Student: What is the starting design, and how does it sit on its target?

Tutor: It is a 70-residue minibinder against a bacterial periplasmic heavy metal sensor. Every structure and outcome here is computed, and none has been measured.

Target: MNRWFLIIVGYLLILGATATAQDDMIKPLDPDRREQMEALRIWKMTEFLNLNPEQSGMFFPRLKEFEDFVHANQDKQRSIMKKIYELTCDENYSVTDEDVKKYTQELADLEREIIAHKQAFVVEIGDVLTAEQQLKFIVFDNRFRNRLMRSIYQPHSHHKGYKPKERKEP

Starting binder: DDDDDDEEIEDLDVPSLPKAKKFLKELEKLIKDSKDDGGDSGVLEFLKLLLKAIKKVIKLYKKKNKAKKK

Backbone model:
């Protein structure tokens, strides 16, 4: 049992927290705040799935590898979108039908890879998680993404260190 | 009554301090047991990082609970 932990955990060093924080496009955030946000995410997932420490030690390294793959593909998609924007803003360039076919195909291929890799990850992690925990992971991933979207969209003004959703606007 | 939040999301944020403390104790035992194997390269470092994360969450919950009671 201890040897199994050593093998699994040896794949990852700092798992999720720093990689996610390093992908912020600007870097104005306090490193302590980024660590706090990642720690909270790790704990909320642990609590929702009801992971024990042994499962957490095996699960999060594999989650990190999966998230790195998704992140790399999303970076490629963002680069393609930047190129498209630059082409459409260049008054000296005439966009062609071949440009449309090329860029839509490239974006779609990357999206298909993400979807397929997610499906494989959820099935593959069954070595560590129970079937119930695997299905709960699907639910958690969707809810966490939706909550992040709300957080980005809602805050209009400063808040005193708490979410604005308990507040009525004046 | 301005509770227009998603209740399941609020439950994820509701105090789980006792659960976090229990998990922390179990993790500390796991770290101690892992040292007995004599192989403490990258594995032990990950478990220590997980421990640091849980301690940080416990501090955040304590601050949140204290501010709410004021």

The binder's second and third helices lie against a mostly helical surface. Its Lys19, Ala20, Phe23, Ile54, Val57 and Tyr61 gather around the target's Trp43, while its Phe23, Glu26, Leu27 and Leu30 cover the target's Pro53. Nearer its N-terminus, Glu8 and Asp13 form salt bridges with basic target residues.

Student: What does K56M do in the binder's third helix?

Tutor: It is predicted to be neutral. Lys56 lies against the target's Glu35, Gln36 and Ala39 and forms a salt bridge with Glu35. Methionine keeps the packing without the charge, and the pose shifts. The bridge seems dispensable, but the starting design stays.

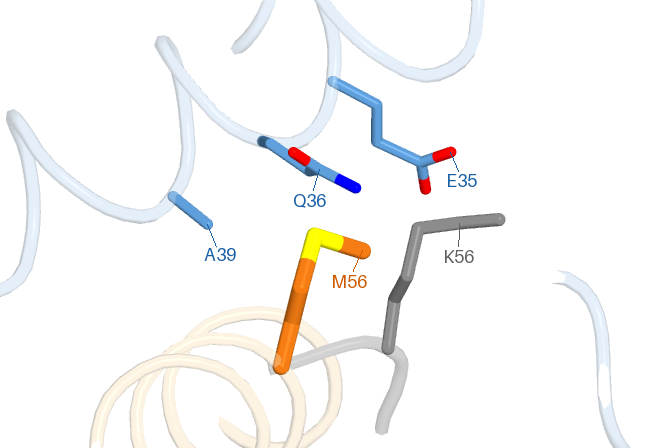
K56M beside the target's Glu35, Gln36 and Ala39, with the old side chain gray, the new one orange and target residues blue. Dashes in these pictures mark polar contacts in a single prediction; the text goes by what most predictions agree on, which may be fewer bonds.

Student: What about S16E+F46Q?

Tutor: This variant is predicted to bind more tightly and becomes the best design so far. In the second helix, Ser16 hydrogen-bonds to the target's Trp43 and Glu47, whereas Glu16 rests against Glu47, close to a like charge. In the third, Phe46 touches the target's Gly57, Phe60 and Pro61, and Gln46 keeps only Pro61. The pose shifts, and the binder's Ile9 and Leu12 lose contacts. These changes don't explain the gain, and neither mutation can be credited alone.

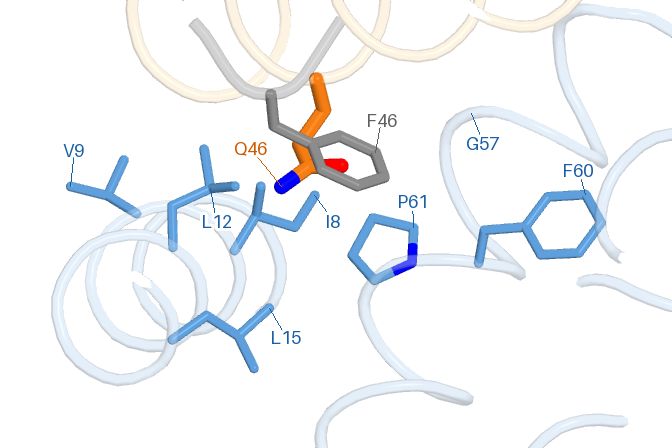
F46Q, with target residues including Gly57, Phe60 and Pro61.

Student: With those carried forward, how does A20L+S41P fare?

Tutor: The pair is predicted to be tolerated, without advantage, and is not kept. Leu20 meets the target's Trp43 as Ala20 does, and binder position 41 has no lasting contact either way. The binder's Glu16 gains a hydrogen bond to Trp43 while its Ile54 loses touch with that ring, so the changes may cancel.

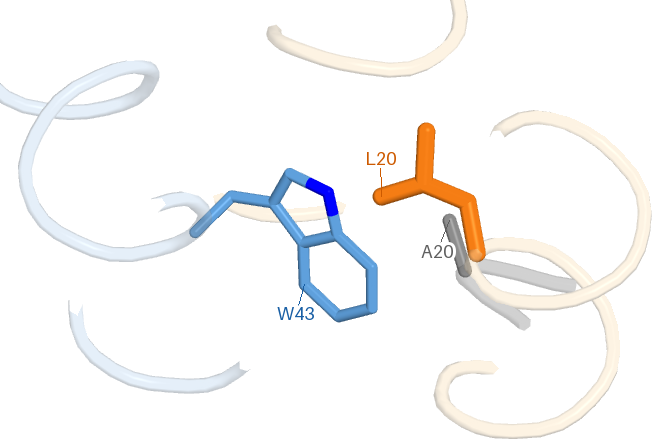
A20L next to the target's Trp43.

Student: And L27V, in the second helix?

Tutor: That is a large predicted loss. Both side chains touch the target's Pro53, but the pose shifts. Valine is shorter, branches close to the backbone and suits helices less well, so leucine's reach and shape probably help seat this helix.

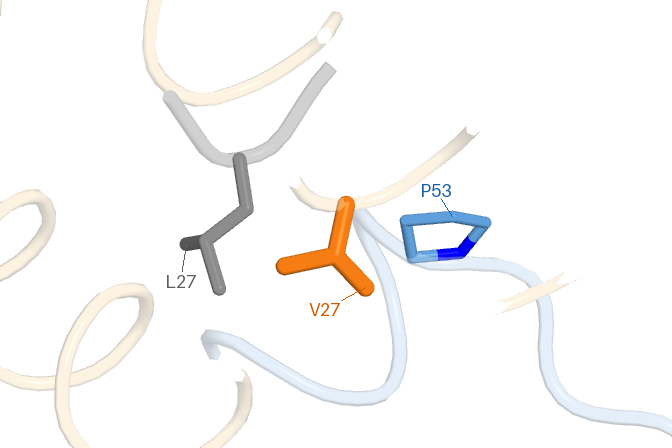
L27V beside the target's Pro53.

Student: What happens with L12V+L47Q+L49M?

Tutor: The variant is predicted to bind far more weakly, and no reliable placement emerges. Beforehand, the binder's loop residue Leu12 rests on the target's Leu40, its Leu47 grazes Pro53 and Gly57, and its Leu49 makes no persistent contact. Losing hydrophobic bulk could disturb the interface or the binder's own fold, but the blame can't be assigned.

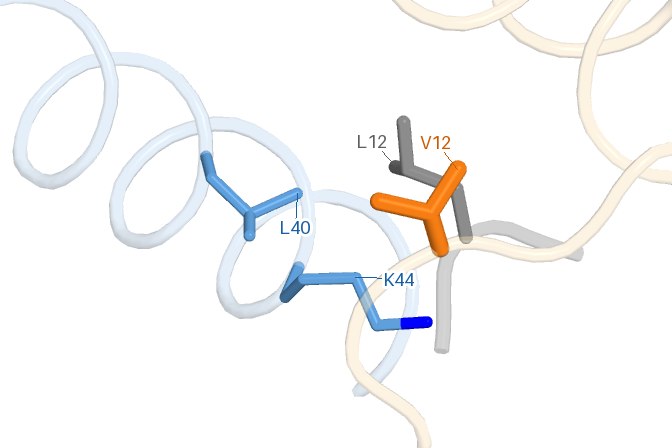
L12V with the target's Leu40 and Lys44.

Student: How about D11S+A53G?

Tutor: These are predicted to be harmless, though no improvement, and are left behind. Binder position 11 hydrogen-bonds to the target's Lys44 through a backbone interaction that survives the swap. Ala53 touches the target's Ala39 and Ile42, while glycine, lacking the methyl group, only brushes Ala39. The binder's Lys56 also loses its packing against Glu35 and Gln36, suggesting some slack along this edge.

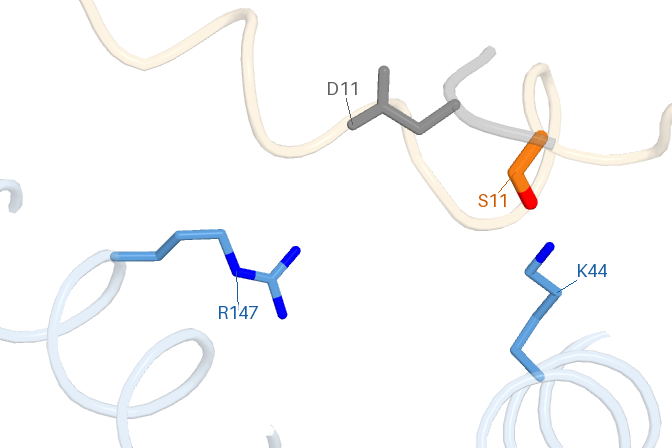
D11S near the target's Lys44 and Arg147.

Student: What comes of F23M+Q46S?

Tutor: It is predicted to be severely damaging, leaving no dependable pose. The binder's Phe23 spans the target's Trp43, Thr46, Asn52 and Pro53, and its Gln46 touches Pro61. Flexible methionine may replace that flat ring poorly, although the shortening at position 46 could also contribute.

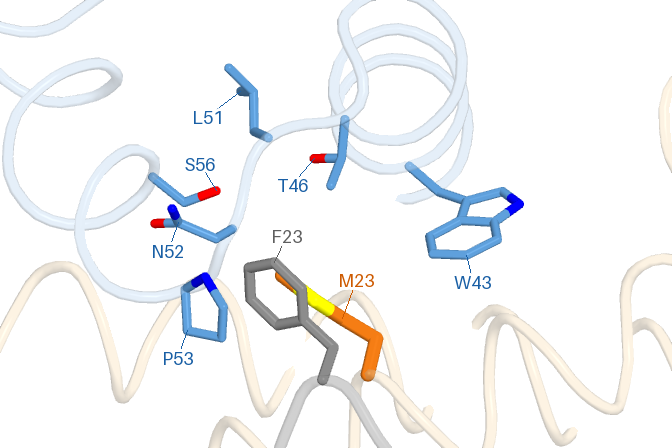
F23M among the target's Trp43, Thr46, Asn52 and Pro53.

Student: And D4T+L12W?

Tutor: Together they are predicted to be harmful. In the first helix, Asp4 has no regular partner, and Thr4 just skims the target's Arg150. The binder's Leu12 rests on the target's Leu40, whereas Trp12 only grazes Lys44. Losing that hydrophobic contact is a plausible cause, though it isn't isolated.

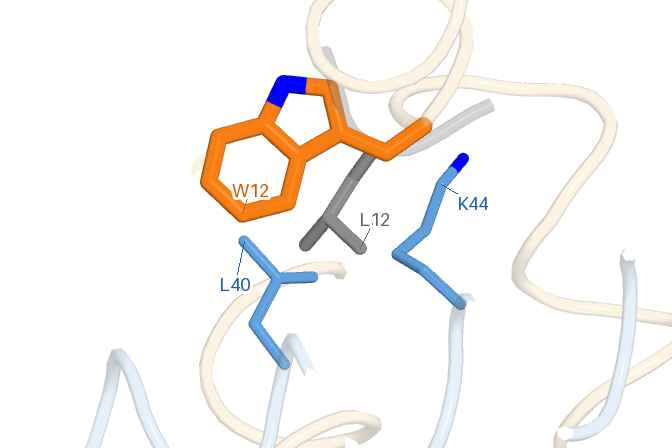
L12W with the target's Leu40 and Lys44.

Student: What does D5V+E8M+K56M give?

Tutor: A predicted gain, making this the best design so far. Asp5 has no stable contact, but Val5 lies against the target's Arg33 and Met37. Glu8 trades a salt bridge with the target's Arg147 for methionine packing against Met37 and Leu40. Met56 again keeps its neighbours while losing the bridge to Glu35, and the binder's Asp2 gains a salt bridge and a backbone hydrogen bond with the target's Arg33. Since K56M alone is neutral in the starting design, the first helix's new hydrophobic contacts are the likelier explanation.

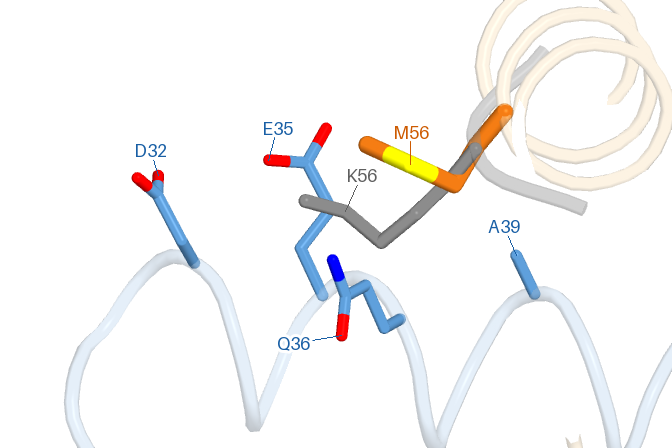
K56M with the target's Asp32, Glu35, Gln36 and Ala39.

Student: Building on that, what about E10K+A20L+V43K?

Tutor: It is predicted to bind about as tightly, so nothing is adopted. Binder positions 10 and 43 make no lasting contact before or after, and Leu20 again takes over alanine's contact with the target's Trp43. The binder's Lys19 gains a salt bridge to Glu47 and its Val57 reaches Leu40, but its Tyr61 loses both packing and a hydrogen bond with Trp43, perhaps an even trade.

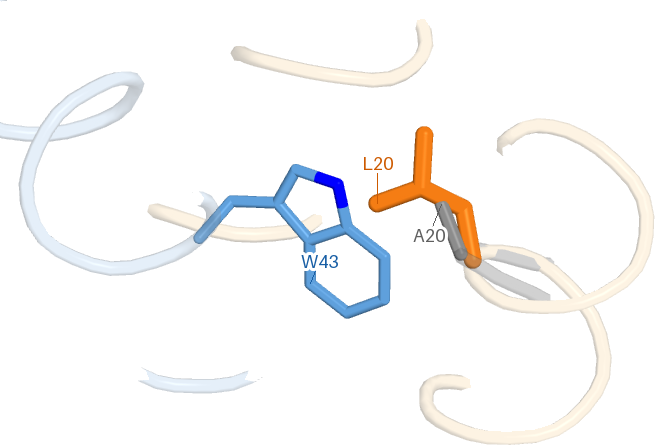
A20L against the target's Trp43.

Student: How does D11L+K52Y do?

Tutor: It is predicted to be neutral and isn't retained. Asp11 has no steady partner in this design, while Leu11 touches the target's Arg147 and makes a backbone hydrogen bond with Lys44. In the third helix, Tyr52 replaces lysine's salt bridge to the target's Glu35 with a hydrogen bond. Added contacts need not bring a net benefit.

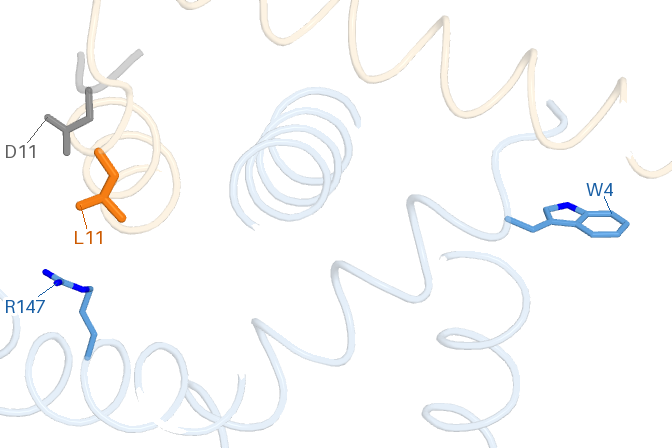
D11L with the target's Trp4 and Arg147.

Student: What about D2R+L27K?

Tutor: This pair is predicted to be strongly deleterious, and the binder finds no convincing position. Arginine replaces the Asp2 that pairs with the target's Arg33, inviting repulsion. Lysine puts a charge where Leu27 covers the target's nonpolar Pro53. Either could hurt, and L27V already suggests that position 27 is sensitive.

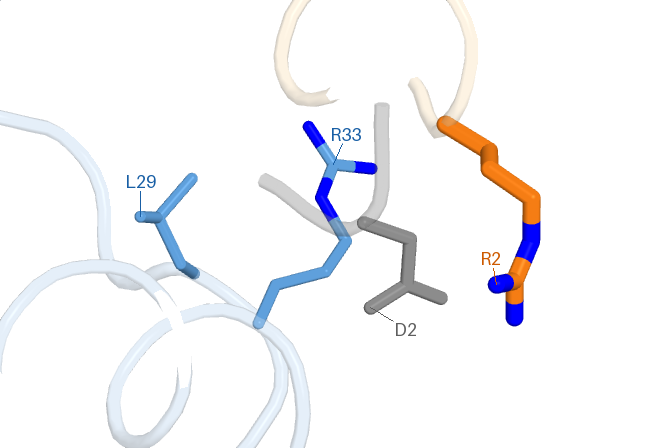
D2R near the target's Leu29 and Arg33.

Student: And D3L+I54Y?

Tutor: Far weaker binding is predicted, with no trustworthy arrangement of the complex. Beforehand, the binder's Asp3, in the N-terminal loop, hydrogen-bonds to the target's His156, and its Ile54 sits against Trp43. Leucine's side chain cannot make that bond, and tyrosine may be too bulky beside Trp43. The two effects can't be separated.

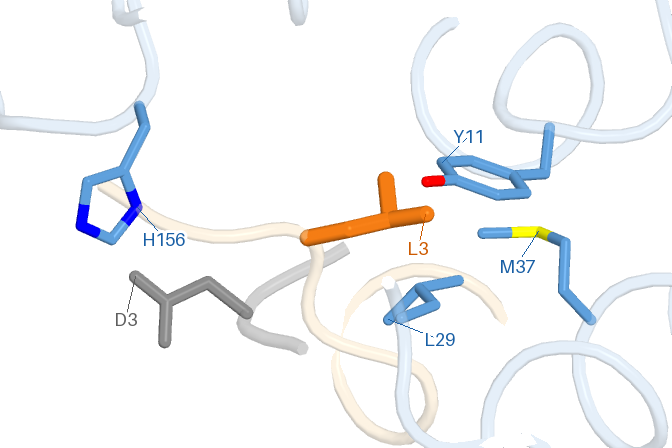
D3L laid onto the earlier design's pose, with the target's Tyr11, Leu29, Met37 and His156.

Student: What follows from E10K+K35R+I54M?

Tutor: All three together are predicted to be tolerated, but the best design so far stands. Binder positions 10 and 35 remain without regular target contacts. Met54 touches the target's Trp43 as isoleucine does, so a flexible hydrophobic chain of similar size apparently fits.

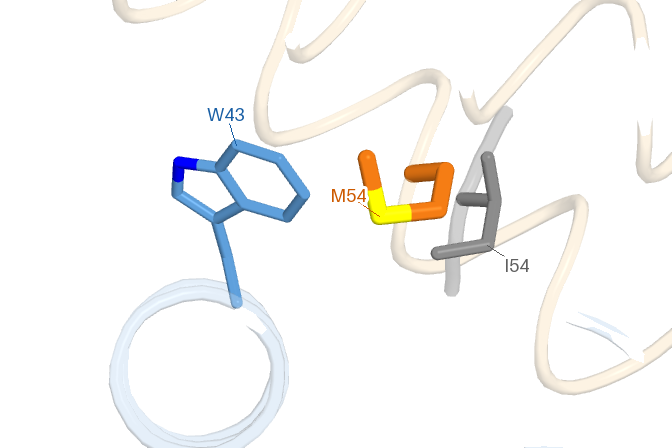
I54M beside the target's Trp43.

Student: How does I9T+F23W turn out?

Tutor: The variant is predicted to bind more weakly. The binder's Ile9 lightly touches the target's Arg33, Gln36 and Leu40, and Thr9 brushes only Leu40. Trp23 keeps phenylalanine's contacts, reaches the target's Ser56 and hydrogen-bonds to the backbone of Leu51. The contacts alone don't explain the loss: the larger ring may fit awkwardly, or polar threonine may weaken the first helix.

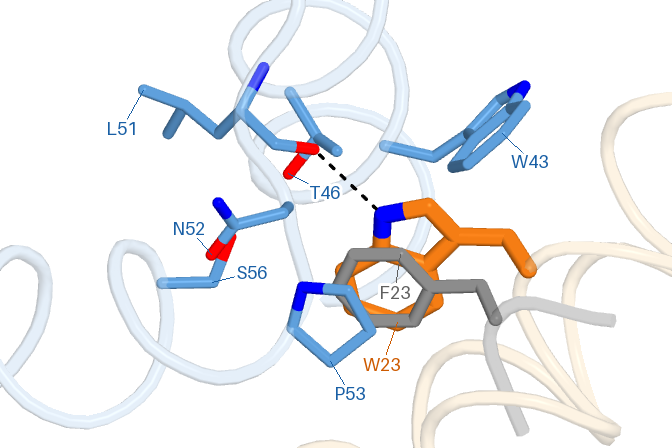
F23W with the target's Trp43, Thr46, Leu51, Asn52, Pro53 and Ser56.

Student: And D4I?

Tutor: It is predicted to be beneficial and is kept. Asp4 only skims the target's Met37, whereas Ile4 nestles against Arg147 and Leu148. Isoleucine can cover leucine and the hydrocarbon stretch of arginine, which apparently outweighs the binder's Asp2 losing its salt bridge to Arg33.

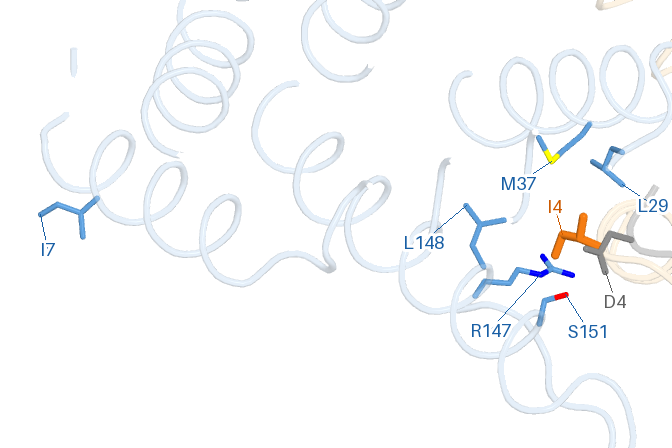
D4I with target residues including Met37, Arg147 and Leu148.

Student: Which design is best overall?

Tutor: That last variant, which carries D4I+D5V+E8M+S16E+F46Q+K56M. It is predicted to bind far more tightly than the start, with a confidently modelled interface.

Final binder: DDDIVDEMIEDLDVPELPKAKKFLKELEKLIKDSKDDGGDSGVLEQLKLLLKAIKMVIKLYKKKNKAKKK

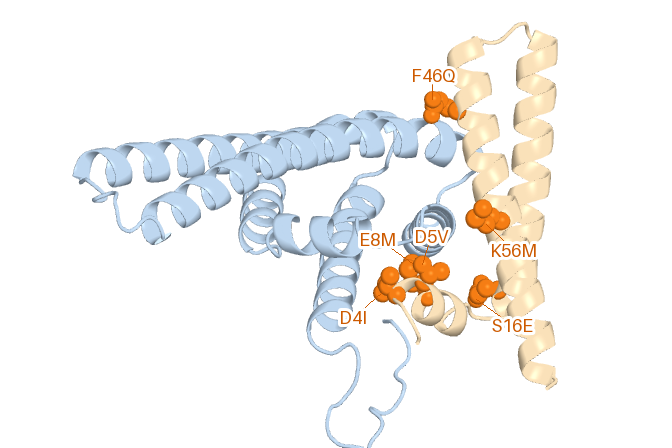
The final complex, with the target pale blue, the binder pale orange and side chains that differ from the start as orange spheres.

Student: So what does this target want from a binder?

Tutor: The predictions favor hydrophobic coverage of the target's Trp43 and Pro53. That means phenylalanine at binder position 23, leucine at 27, and isoleucine or methionine at 54, supported by Ala20, Leu30, Val57 and Tyr61. They also favor a nonpolar face on the first helix: Ile4 against the target's Arg147 and Leu148, Val5 against Arg33 and Met37, and Met8 against Leu40, Arg41 and Phe144, with the loop's Leu12 also on Leu40. Around these, the binder's Asp3 and Asp6 pair with the target's Arg33, and its Asp11 with Arg147.

Binder positions 10, 11, 20, 35, 52 and 56 look more forgiving, and Glu16 and Gln46 are supported only as a pair. The clearest thing to avoid is shortening Leu27 to valine. With less certainty, because the mutations come in groups, the predictions also disfavor replacing Leu12 or Phe23, placing positive charge at 2 or 27, and putting a bulky aromatic at 54.